# Mutating a minibinder against a bacterial L-2-amino-thiazoline-4-carboxylic acid hydrolase

Target hydrolase: MVEEQVSGEKAVENVLIMAERLAFLHYAFAKTLEDALPKETAETLIRSAIEKYGQLAAESVMENLKQQGLKPTLKNFKYGKDLPSMGWKFVPMEMPADKPEGKISKITYCPMAEAWKKLGPDGVRLGKRYCQIDQEKYKAYGKGYKCFHDRNTMDGDDCCVIRVELNGQEEREK

Starting binder: SLEEEAKRLYGQQDYYLDQPDDAREAGASDAEIKRAQAELAAFLPQLYKFNARAIALGRSDIVQQPWN

The site combines a lysine-rich patch (target Lys71, Lys75, Lys78), a stretch from Trp88 to Met95, and the Pro100–Glu101 loop. The binder's first helix faces the lysines and Glu101, its second runs from Pro100 to Pro92, and its third lies by Phe90.

Every structure and binding outcome here is a computed prediction, not an assay result. Each variant is made from, and compared with, the best design so far, called the template.

## A38S/A54V/P66Y

Q: What follows from two mutations in helix 2 and one in helix 3?

A: Predicted affinity increases greatly, and this variant becomes the template. Binder Pro66 touches target Lys103 and Ser105, whereas Tyr66, Ser38 and Val54 make no lasting contact. Helix 1 gains packing against target Lys71, Thr73 and Glu101, so the benefit may be indirect.

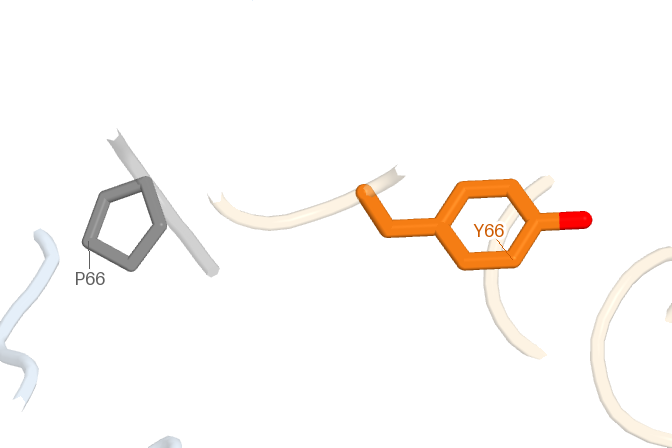
P66Y, with the old binder laid onto the new pose (old side chain gray, new orange); target residues, blue in close-ups, are too distant to appear. Each close-up shows one of several predicted models, with close polar atoms joined by dashes; the description keeps to bonds found in a majority of the models.

## P20K/K34R

Q: How do lysine at 20 and arginine at 34 fare?

A: Predicted affinity decreases. Lys20 turns proline's packing against target Glu101 into a salt bridge, but binder Arg24 loses its own bridge there, suggesting competition for one carboxylate. Arg34 gives up a glancing contact with target Glu173.

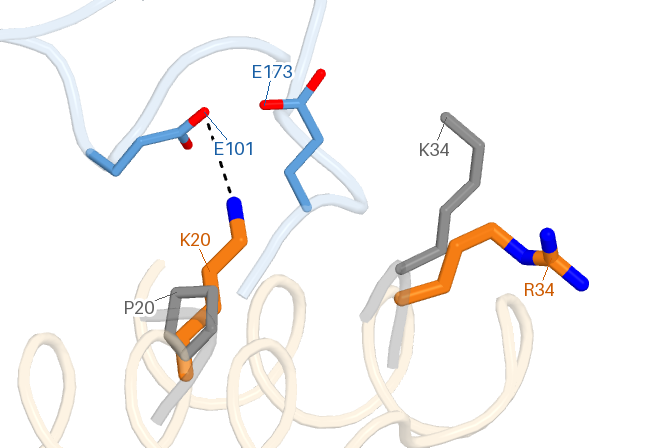
P20K/K34R with target Glu101 and Glu173.

## L17E/E25Q/Y48N

Q: What if three interface residues change polarity or charge?

A: The result is a decrease in predicted affinity. Glu17 loses leucine's packing on target Glu101, neutral Gln25 cannot form a salt bridge with target Lys71, and Asn48 drops tyrosine's hydrogen bond to the target's Met95 backbone. Their separate effects are unknown.

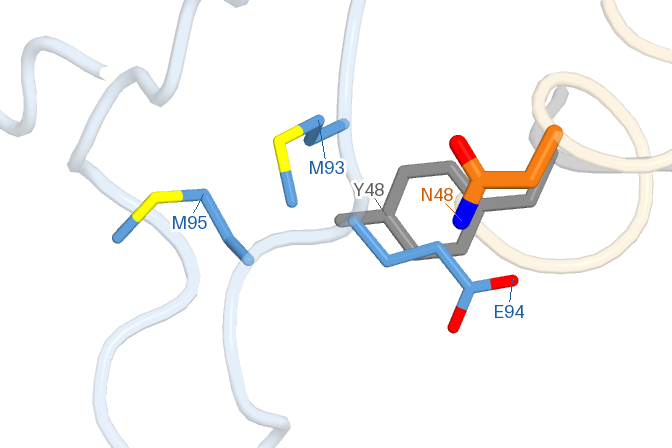
Y48N with target Met93, Glu94 and Met95.

## Q37S/Y48I/Q64L

Q: What comes of replacing two glutamines and a tyrosine?

A: Predicted affinity decreases sharply, and the binder cannot be placed reliably. In the template, Gln37, Tyr48 and Gln64 hydrogen-bond to target Glu101, Met95 and Phe90, respectively. Isoleucine and leucine side chains cannot do this, and serine may be too short.

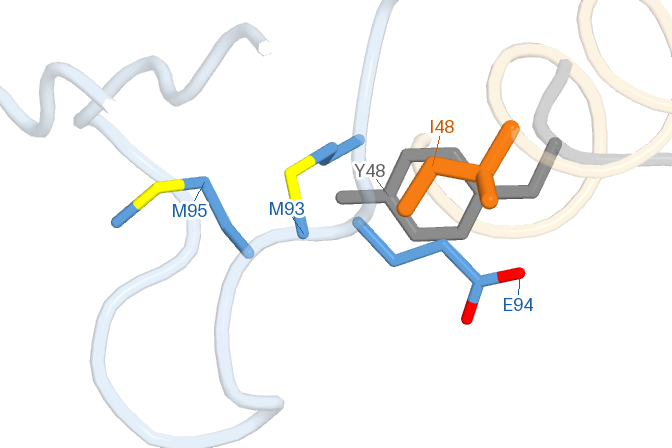
Y48I laid onto the template's pose, with target Met93, Glu94 and Met95.

## L17K/D18N/L44M

Q: How does a more positive helix 1 do, with methionine at 44?

A: Predicted affinity decreases. Lys17 trades packing on target Glu101 for a hydrogen bond to the Gly102 backbone. Asn18 reduces the salt bridge with target Lys75 to a hydrogen bond, and Met44 loses leucine's contact with target Pro100. The charge shift plausibly suits the lysine patch poorly.

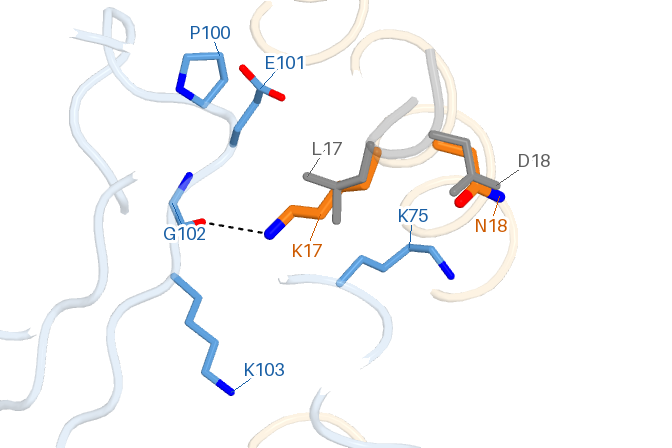
L17K/D18N with target Lys75, Glu101 and Gly102.

## N51Q/V54A/W67Y

Q: What happens when 51 lengthens while 54 and 67 shrink?

A: A large decrease in predicted affinity follows, with no dependable docking. Template residues Asn51 and Trp67 rest against target Pro92, so that fit may be disturbed, though reverting Val54 could also matter.

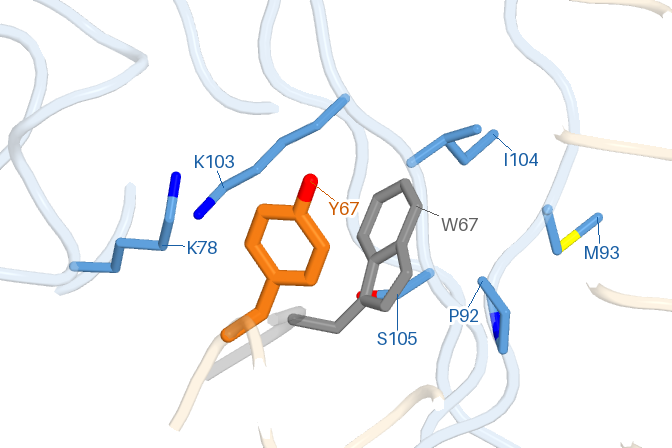
W67Y laid onto the template's pose, with target Pro92, Lys103 and Ser105.

## I33V/Q37R/N68D

Q: What do two new charges and a valine bring?

A: Predicted affinity decreases. Arg37 upgrades a hydrogen bond with target Glu101 to a salt bridge but approaches target Arg172, which may repel it. Asp68 keeps the bond to target Ser85 and adds Phe90 and Lys103 contacts, while position 33 stays off the interface. Helix 1 loses some packing.

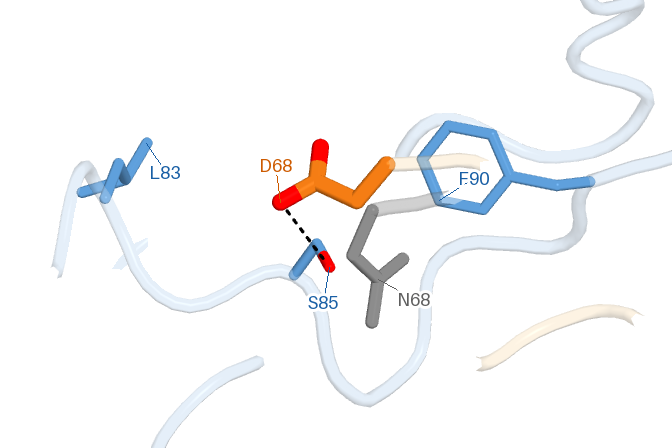
N68D with target Leu83, Ser85 and Phe90.

## A36L/W67M

Q: How do leucine at 36 and methionine at 67 compare?

A: Predicted affinity increases, making this the template. Met67 keeps tryptophan's contact with target Pro92, adds Phe90, and hydrogen-bonds through its backbone to Ser105. A flexible, nonpolar chain may fit this surface better, although Leu36, which stays clear of the target, could contribute.

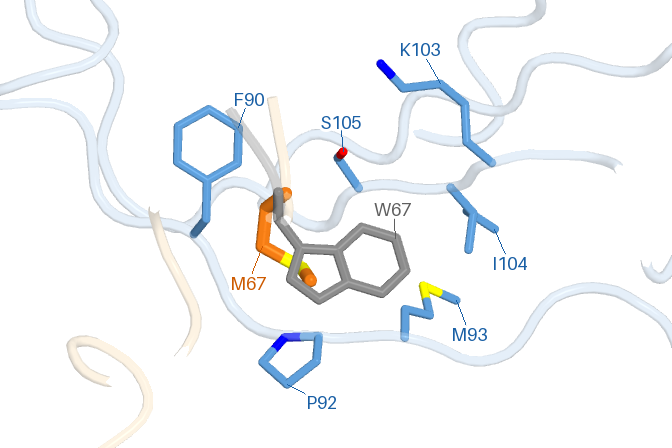
W67M with target Phe90, Pro92 and Ser105.

## L40R/Q64M

Q: What is the effect of arginine at 40 and methionine at 64?

A: Predicted affinity decreases steeply, leaving the binding mode uncertain. Template Leu40 lies against target Pro100 and Glu101, while Gln64 hydrogen-bonds to the backbone of target Trp88 and Phe90. Arginine puts charge on a packing surface and methionine lacks the amide; either could be responsible.

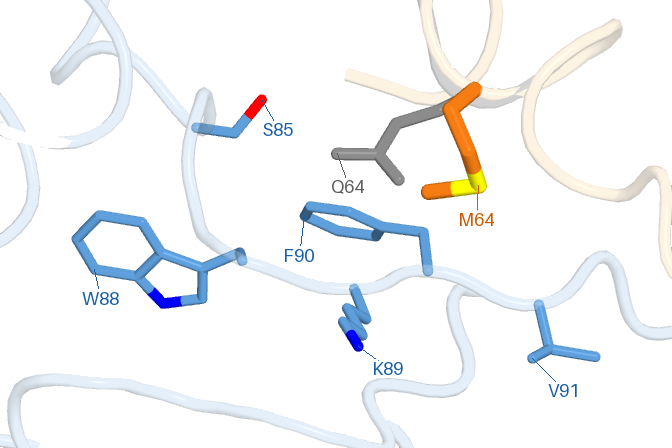
Q64M laid onto the template's pose, with target Trp88 and Phe90.

## R24L/E25L/A41S

Q: What if two charged residues become leucine and an alanine becomes serine?

A: Predicted affinity decreases greatly. The salt bridges from binder Arg24 to target Glu101 and from Glu25 to target Lys71 vanish, and Ser41 only grazes target Pro100. Leu24 meets target Arg172, apparently a poor exchange.

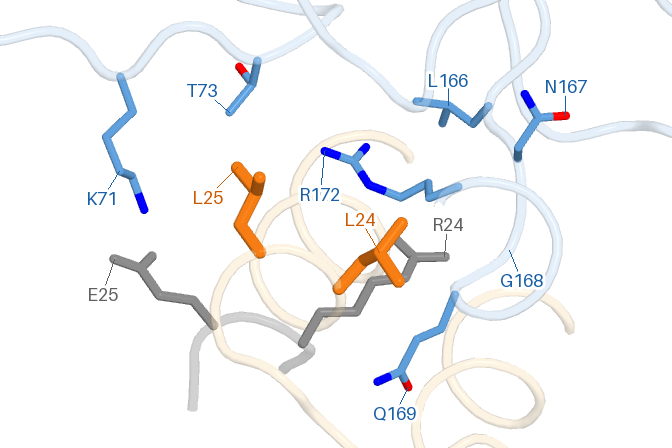
R24L/E25L with target Lys71, Thr73 and Arg172.

## D18E/D30S/Q64D

Q: How does rearranging the acidic residues work out?

A: There is a large decrease in predicted affinity, and no trustworthy complex. Glu18 keeps the charge that pairs with target Lys75, and template Asp30 only brushes target Gln169. Suspicion therefore falls on Asp64, which is shorter than glutamine and cannot donate hydrogen bonds to the target backbone.

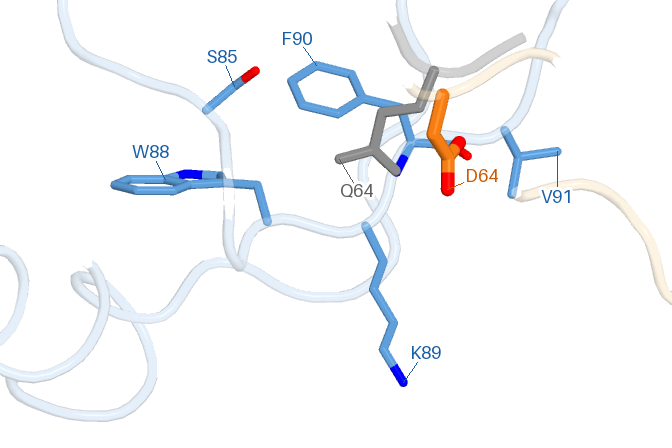
Q64D laid onto the template's pose, with target Trp88 and Phe90.

## D14Q/V63F

Q: What do glutamine at 14 and phenylalanine at 63 do?

A: Predicted affinity decreases markedly, with no settled placement. Template Asp14 engages target Lys75, Lys78 and Tyr79, and Val63 touches target Pro92. Losing the salt bridge to Lys78 or crowding Pro92 could each explain it.

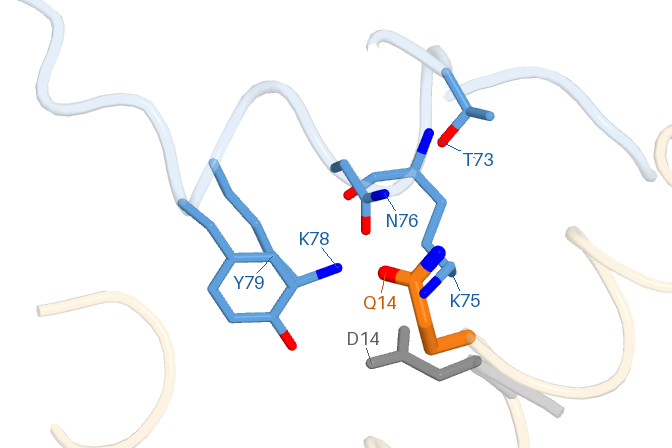
D14Q laid onto the template's pose, with target Lys75, Lys78 and Tyr79.

## Y48S/R59K

Q: What follows from serine at 48 and lysine at 59?

A: Predicted affinity increases, and the variant is the new template. Ser48 exchanges tyrosine's bond to the target's Met95 backbone for one to Glu94. Binder Asn51 also bonds to Glu94, and Leu44 reaches Met95, perhaps because the smaller residue lets helix 2 settle. Position 59 stays out of contact, though its contribution is unknown.

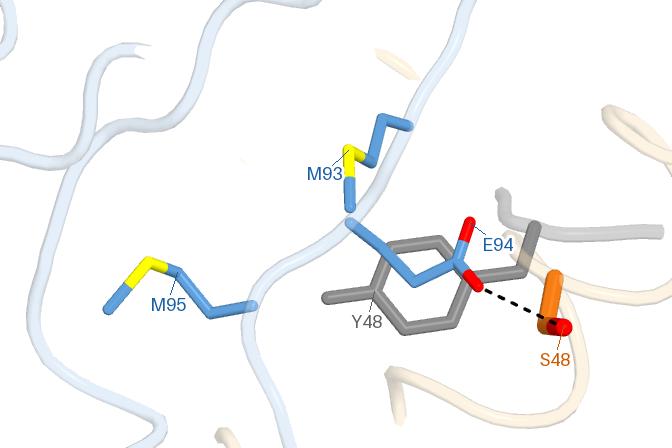
Y48S with target Met93, Glu94 and Met95.

## L17F/N68P

Q: How do ring-bearing residues at 17 and 68 perform?

A: Predicted affinity decreases. Phe17 keeps target Lys75 and trades Glu101 for Leu74 and Gly102. Pro68 cannot maintain asparagine's hydrogen bonds to target Ile104 and Ser105, a likely cost, and binder Glu25 loses its bridge to target Lys71.

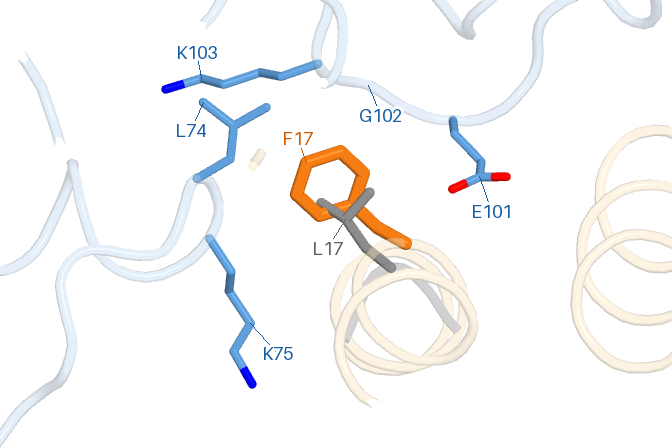
L17F with target Leu74, Lys75, Glu101 and Gly102.

## A28D/I55W

Q: What happens with aspartate in a loop and tryptophan in helix 2?

A: Predicted affinity decreases sharply. Position 28 stays off the target, and Trp55 touches target Val91 and Pro92 as isoleucine does. However, binder Gln64 loses contacts with target Trp88 and Phe90, suggesting that the bulky ring displaces nearby residues.

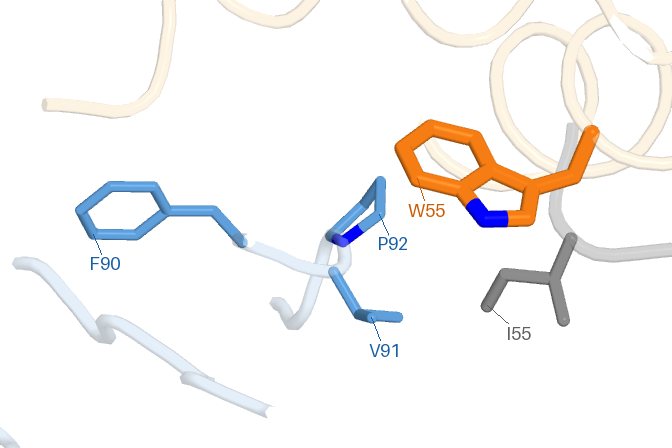
I55W with target Phe90, Val91 and Pro92.

## D30N/M67I

Q: What about asparagine at 30 and isoleucine at 67?

A: Predicted affinity is essentially unchanged, so the template stays. Ile67 covers target Phe90, Val91 and Pro92 just as methionine does, suggesting that either nonpolar chain serves. Position 30 makes no regular contact.

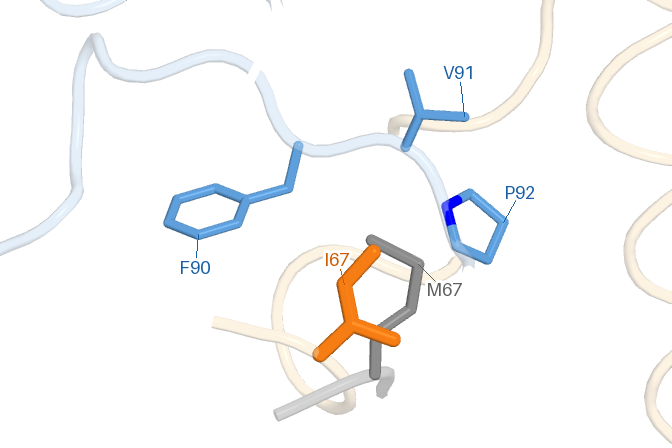
M67I with target Phe90, Val91 and Pro92.

## D30K/I55W

Q: How does tryptophan at 55 fare beside lysine at 30?

A: Again, predicted affinity decreases greatly. Lys30 stays clear of the target, while Trp55 keeps target Val91 but loses Pro92. Binder Ser48 lets go of target Glu94, and Gln64 of target Trp88. The repeated result points to tryptophan's bulk.

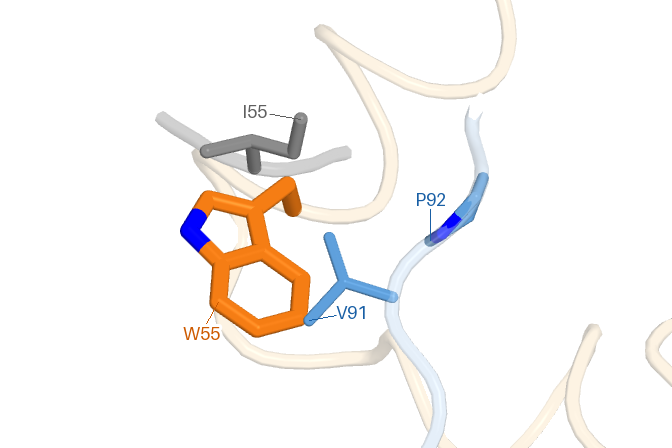
I55W with target Val91 and Pro92.

## E25K/D30N

Q: What if the charge at 25 is reversed, with asparagine at 30?

A: Predicted affinity decreases. Lys25 replaces the salt bridge to target Lys71 with neighboring positive charges. Asn30 makes no contact and appeared tolerated alongside M67I, so the reversal is the likelier cause.

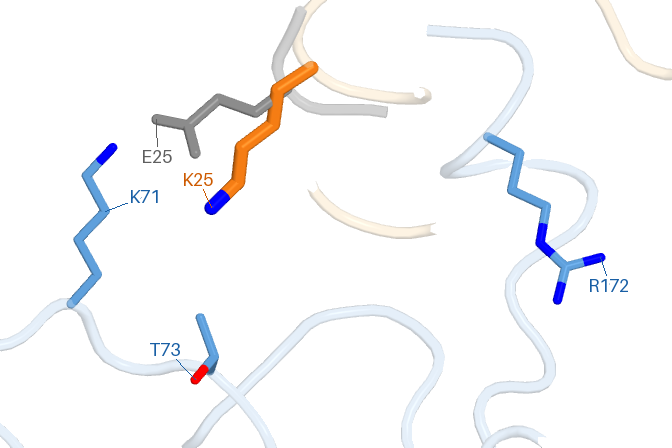
E25K with target Lys71, Thr73 and Arg172.

## The final design

The best design carries A36L/A38S/Y48S/A54V/R59K/P66Y/W67M. Its predicted affinity is far above the starting binder's, and its interface is modelled with confidence.

Final binder: SLEEEAKRLYGQQDYYLDQPDDAREAGASDAEIKRLQSELAAFLPQLSKFNARVIALGKSDIVQQYMN

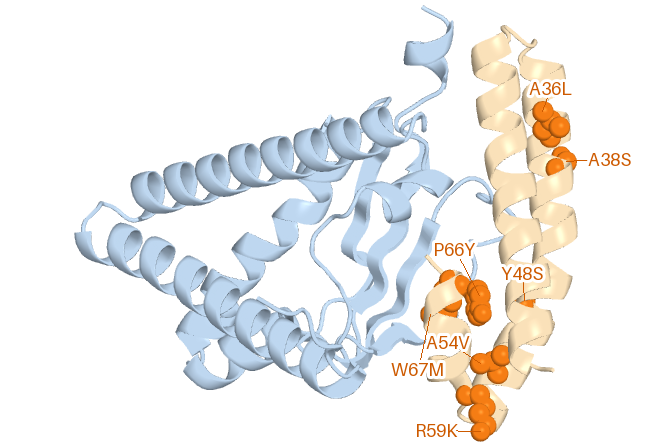
The final complex, with the target pale blue, the binder pale orange and mutated side chains as orange spheres.

## What this target wants

Because mutations come in groups, the preferences at individual positions are inferences. On helix 1, the predictions favor acids at binder positions 14, 18 and 25, facing target Lys78, Lys75 and Lys71, with Leu17 for packing and Arg24 paired with target Glu101.

On helix 2, they favor Leu40, Ala41 and Leu44 over target Pro100, Ser48 and Asn51 bonding to target Glu94, and compact Val54 and Ile55 by target Pro92. Toward the C terminus, they favor Gln64 against the target's Trp88 and Phe90 backbone, methionine or isoleucine at 67, and Asn68 by target Ile104 and Ser105.

They disfavor removing the helix 1 salt bridges, adding further positive residues around target Glu101, and placing tryptophan at 55. Every variant that replaces Gln64 also loses a reliable predicted binding mode.